# Mutating a minibinder against the reductase CarAd

Our target was the ferredoxin–NAD(P)(+) reductase CarAd from Methylibium.

Target sequence: MSNLPNVEGEWHFQVRRVHGGNGSNTLFDQLHIGDQITLDGPFGMAYLREDSARDVVCIAGGSGLAPMVSIARAMANAGQLASRRLHFFYGARTQHDVCGEALLESLPGFGDRIRYYPAISSTQEQDSHSWNGRVGFIHEYVEEVLGADLHGHDYYMAGPPPMIQAVLDTLQTRHKVDKSQIYFDRFF

Starting binder sequence: RLRRLRITATFEVVRRDPDDPDVVYLSTPREELPDLPPAGLGSLGARILGSERVRATPVPPEEVRRRR

Every structure and binding outcome here was predicted by computation, and none was measured.

## Step 1: R3K, L5I and V54E

The R3K, L5I, V54E variant, set against the starting design, was predicted to be a far weaker binder. It could not be placed reliably on the target, so we had only the old contacts to go on. Binder R3 had been peripheral, loop residue L5 had lain against target Y47, and V54, in the fourth strand, against target V15 and F28. A charge on that hydrophobic patch was a plausible culprit, though untested alone. We kept the starting design as the parent.

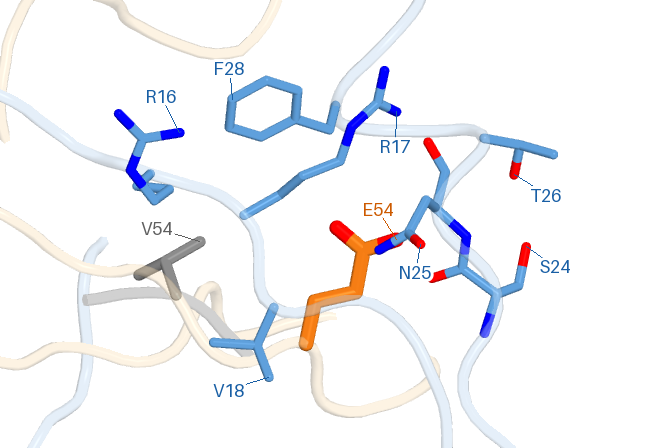
V54E, with the variant laid onto the parent's pose near target R17, V18 and F28, showing the old side chain in gray, the new in orange and target residues in blue. In every panel, a dashed line is a polar contact in that particular model; a bond that most other predictions lack is treated as absent in the text.

## Step 2: T28V and A39W

The T28V, A39W variant was a stronger predicted binder than the parent. In the binder's second strand, valine preserved threonine's backbone hydrogen bond to target W11. In a binder loop, A39 had only grazed the target, whereas tryptophan reached target N77 and A78. Either the greasier strand residue or the broad ring could have helped. Both went forward into the new parent.

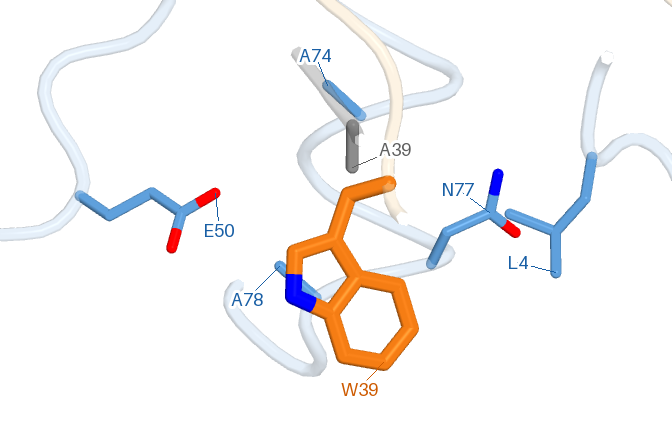
A39W among target L4, E50, A74, N77 and A78.

## Step 3: V28G, G42A and P60D

Here we examined V28G, G42A and P60D. Predicted binding was greatly diminished. Binder G28 retained the backbone bond to target W11, and A42, in the third strand, actually gained contact with target A46, P67 and I71. Binder D60, however, gave up the proline's contacts with target N3 and most of its contact with R73. Glycine and aspartate may have loosened the strand and loop, but we could not apportion the loss. The parent stayed.

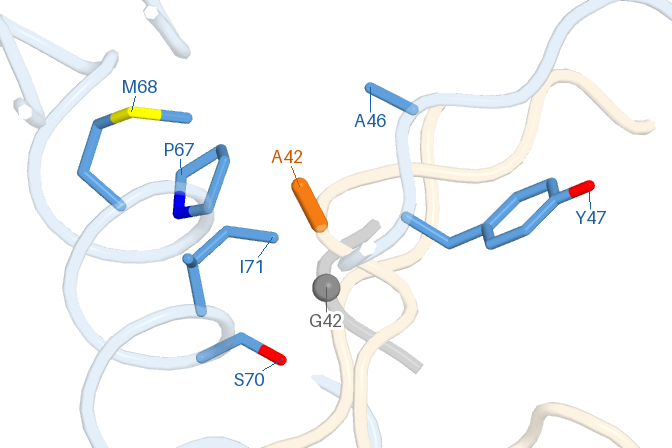
G42A beside target A46, P67 and I71.

## Step 4: L41I

Against the target, the L41I variant was predicted to perform better than the parent. This binder loop residue kept its backbone hydrogen bond to target S70, while its side chain moved from target Y47 to M45. Nearby, binder L44 also picked up target M45. Isoleucine, equally hydrophobic but branched closer to the backbone, perhaps seated the loop better. This mutation stood alone, so it earned the credit, and we carried it forward.

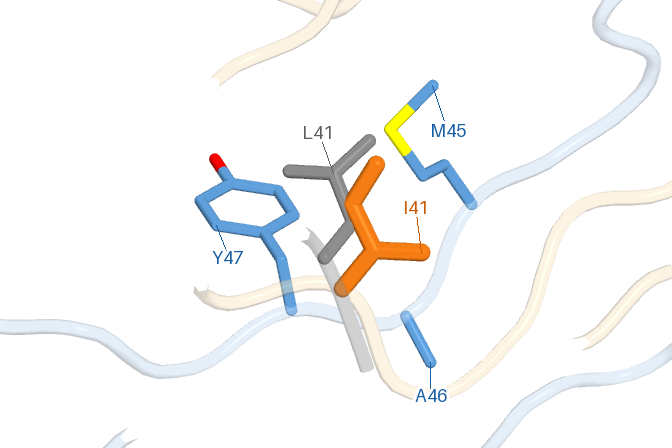
L41I next to target M45, A46 and Y47.

## Step 5: I7E, L26P and W39Y

The I7E, L26P, W39Y variant, set against the parent, was a far weaker predicted binder. Binder E7 kept the backbone bond to target G41 but lost isoleucine's packing there. Binder P26 traded target L39 for F13, and Y39 met target L4, A74 and N77, where the parent's tryptophan had settled against E50. Proline lacks an amide hydrogen and suits strands poorly, which made it a suspect, although a backbone bond to target F13 survived. We adopted none of these.

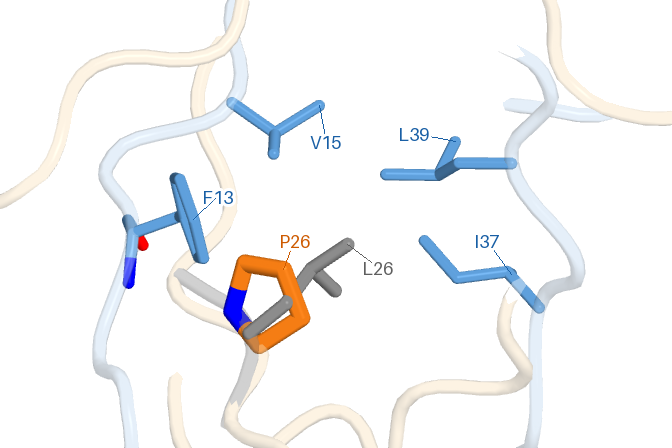
L26P facing target F13, V15, I37 and L39.

## Step 6: V59L and V64L

The V59L, V64L variant was a far weaker binder than the parent in the prediction. Binder residue 59, in a loop, still met target H12 and F13 and now reached Q14. Residue 64, in the binder's helix, still rested on target H12. Those contacts did not explain the drop, though longer side chains may have crowded the histidine. Both valines remained.

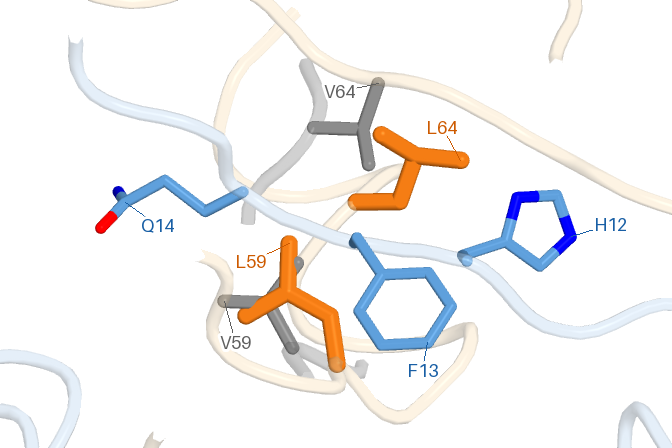
V59L and V64L around target H12, F13 and Q14.

## Step 7: V23H and V28R

Here we examined V23H with V28R. Modelled binding was sharply diminished. Both sat in the binder's second strand. Histidine touched target Q14 and R16 as valine had, while arginine kept the backbone bond to target W11 but lost the packing valine made there in this parent. The salt bridge from binder D20 to target R16 also disappeared. Compact nonpolar residues seemed to suit these sites, and we kept the parent.

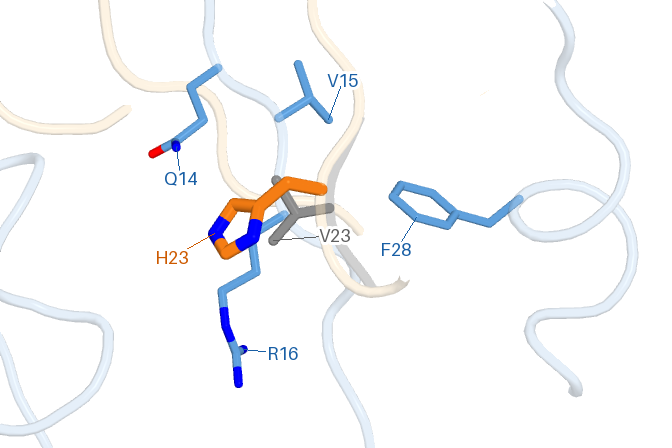
V23H near target Q14, V15 and R16.

## Step 8: T8R, A46V and I48L

Against the target, the T8R, A46V, I48L variant performed better than the parent in the prediction. In the binder's first strand, R8 replaced threonine's hydrogen bond to target D40 with packing. In the third, V46 reached target L39, D40 and P42, where alanine had made little contact. Binder L48 held target I37 and L39 and added L27 and F28. Fuller hydrophobic coverage was a reasonable explanation, though no mutation was isolated. All three entered the new parent.

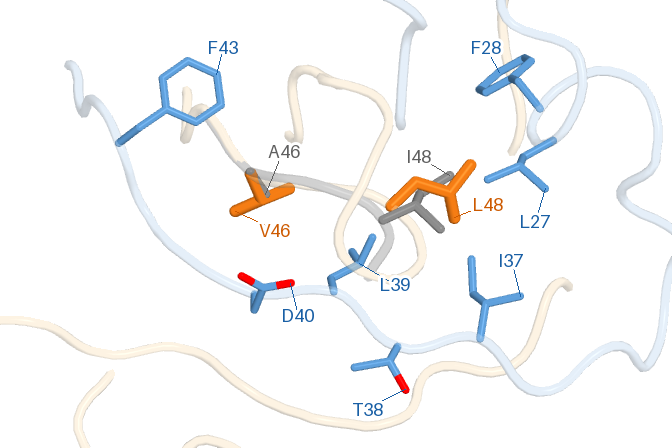
I48L and A46V against target L27, F28, I37, L39 and D40.

## Step 9: L44E and L48F

The L44E, L48F variant, set against the parent, was expected to bind far more weakly. Binder L44, in the third strand, had covered target P42 and M45. Glutamate abandoned both and sat near target D185, like charge against like charge. Binder F48 kept leucine's partners and added target L31. Repulsion and lost packing at 44 offered the simpler explanation, although the ring might also have been too bulky. Both leucines stayed.

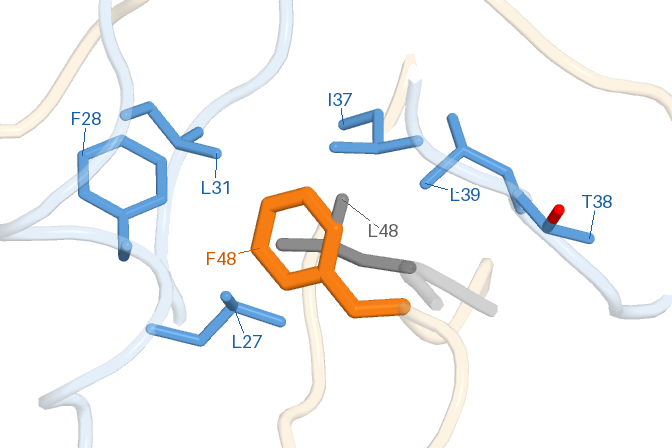
L48F among target L27, F28, L31, I37 and L39.

## Step 10: R30A

The R30A variant was no different from the parent in predicted binding. This binder loop residue lost its contact with target W11 but kept its packing and backbone hydrogen bond with target G9. Alanine offers the same backbone groups, so the long charged side chain appeared dispensable. With nothing gained, we left the parent unchanged.

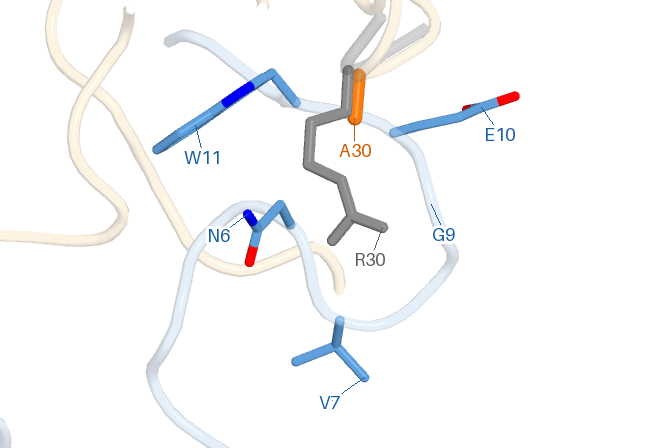
R30A beside target G9, E10 and W11.

## Step 11: E62H

Here we examined E62H. Predicted binding was essentially unaffected. From the binder's helix, glutamate had just brushed target M1, and histidine made fuller contact with it. Chain ends are often mobile, which may be why this contact counted for little. It was not carried forward.

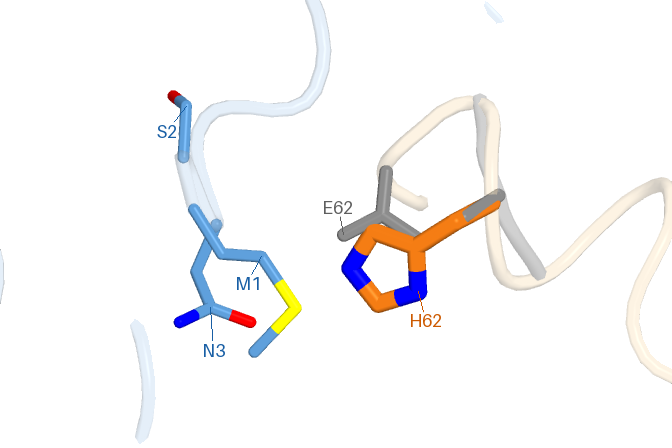
E62H near target M1, S2 and N3.

## Step 12: L26A and R30L

Against the target, the L26A, R30L variant was modelled to perform on par with the parent. Binder L30 reproduced arginine's contacts with target G9 and W11. Binder A26 lost leucine's packing against target V15, I37 and L39, yet kept the backbone bond to F13. Unless the mutations offset each other, strand pairing seemed to matter more at 26 than side-chain bulk, which also fitted our suspicion of proline. The parent stood.

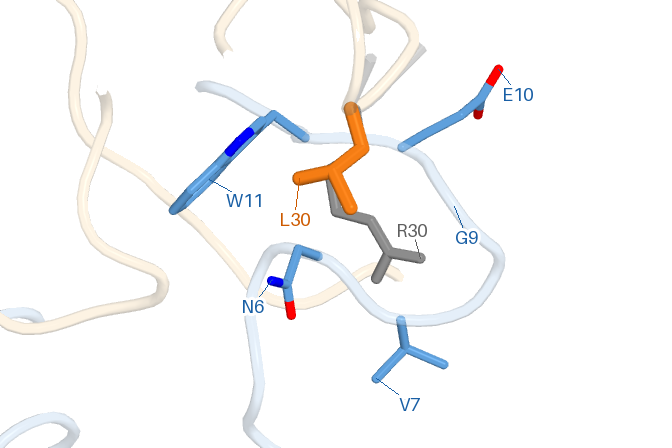
R30L alongside target G9, E10 and W11.

## Step 13: I41N

The I41N variant, set against the parent, was a far weaker predicted binder. Asparagine touched target Y47 and hydrogen-bonded to the backbone of target L48, but the loop's bonding shifted. The bond to target S70 passed from binder 41 to G42, and binder G40 and G42 lost their backbone bonds to target L48 and A46, respectively. With leucine serviceable and isoleucine better, we inferred that a hydrophobic residue held this loop in register. We kept isoleucine.

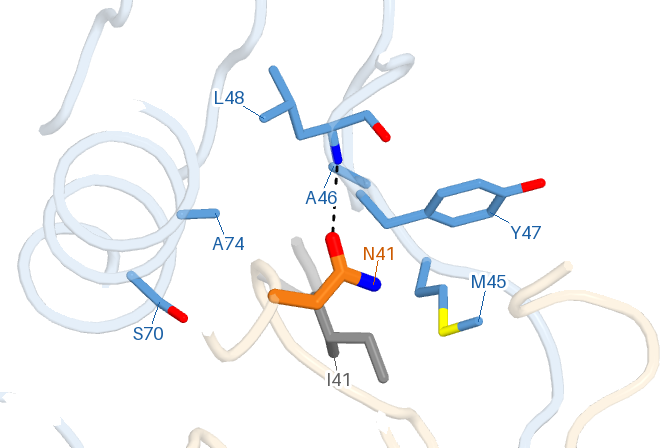
I41N among target A46, Y47, L48 and S70.

## Step 14: V24D

The V24D variant was about equal to the parent in computed binding. In the binder's second strand, aspartate kept the backbone bond to target V15 and contact with F28, but lost packing against V15 and L31. You might expect a charge there to be costly, and the contacts did not clearly explain the tolerance. Valine stayed.

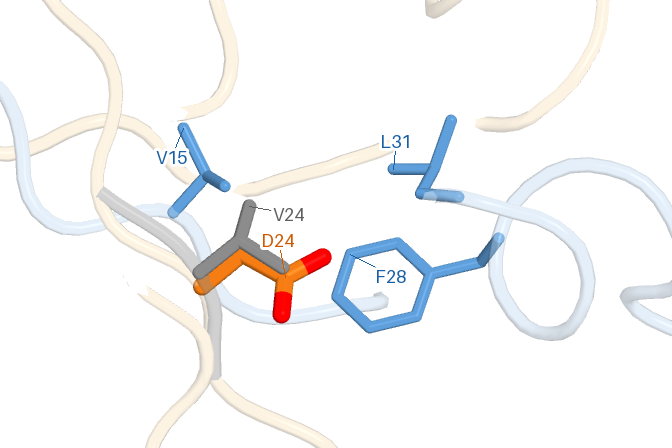
V24D facing target V15, F28 and L31.

## Step 15: A9I, R30L and G45V

Here we examined A9I, R30L and G45V. Predicted binding was heavily diminished. Binder I9, in the first strand, kept its backbone bond to target L39. V45, in the third, kept its bonds to target F43 and G44 and added packing there, while binder L30 spread onto target N6 and E10. Elsewhere, binder L49 lost target L27 and I37. Since R30L had appeared in a neutral variant, suspicion fell on added bulk at 9 or 45. We retained the parent.

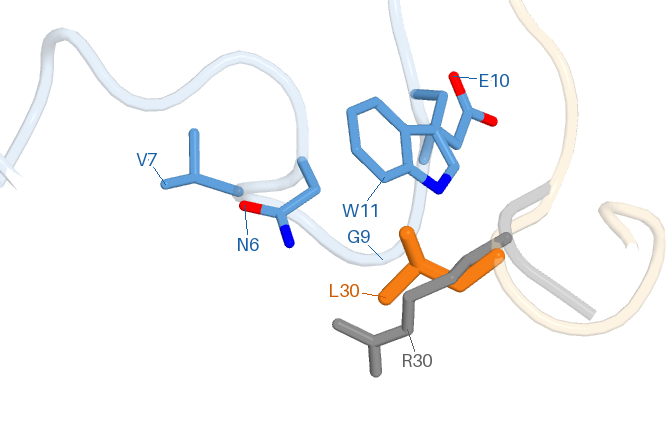
R30L by target N6, G9, E10 and W11.

## Step 16: R16N

Against the target, the R16N variant was predicted to perform on par with the parent. The binder's R16, in its first strand, had hydrogen-bonded to the backbone of target F28 and L31. The shorter asparagine only skimmed target L31 and I33. Water may have competed for those bonds, leaving them worth little. The parent was unchanged.

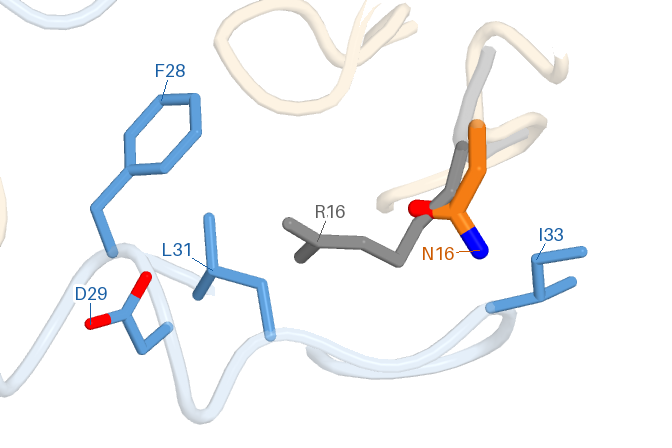
Binder R16N near target F28, L31 and I33.

## The resulting design

The best design came from step 8 and carried T8R, T28V, A39W, L41I, A46V and I48L. It was predicted to bind far better than the start, with a confidently modelled interface.

Final binder sequence: RLRRLRIRATFEVVRRDPDDPDVVYLSVPREELPDLPPWGIGSLGVRLLGSERVRATPVPPEEVRRRR

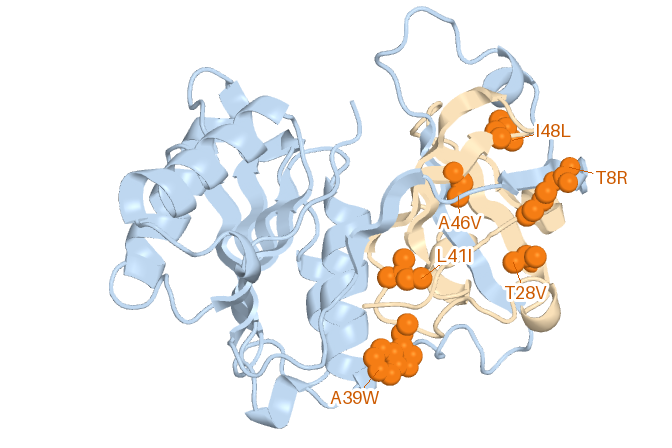
The whole final complex, with the target in pale blue, the binder in pale orange and side chains that differ from the start as orange spheres.

## What the predictions favored

The predictions favored a binder whose strands paired backbone to backbone with the target's, along target W11 to V18 and I37 to A46. Over that framework, they favored nonpolar side chains on target F13, V15, L27, F28, I37 and L39, supplied by binder F11, V46, L48 and V54, with binder L44 covering target P42 and M45.

The clearest preference was at binder 41, where isoleucine beat leucine and asparagine fared far worse. Valine at binder 28, tryptophan at 39 and arginine at 8 arrived in successful combinations, so their individual worth remained uncertain. Binder positions 16, 24, 30 and 62 tolerated the substitutions we saw.

The mutations to avoid, inferred mostly from combinations, were acids at binder 44 and 54, proline at 26, glycine or arginine at 28, and extra bulk at 9, 45, 59 and 64. Added contacts alone were a poor guide. The predictions favored hydrophobic side chains that fitted their sites and left the backbone pairing intact.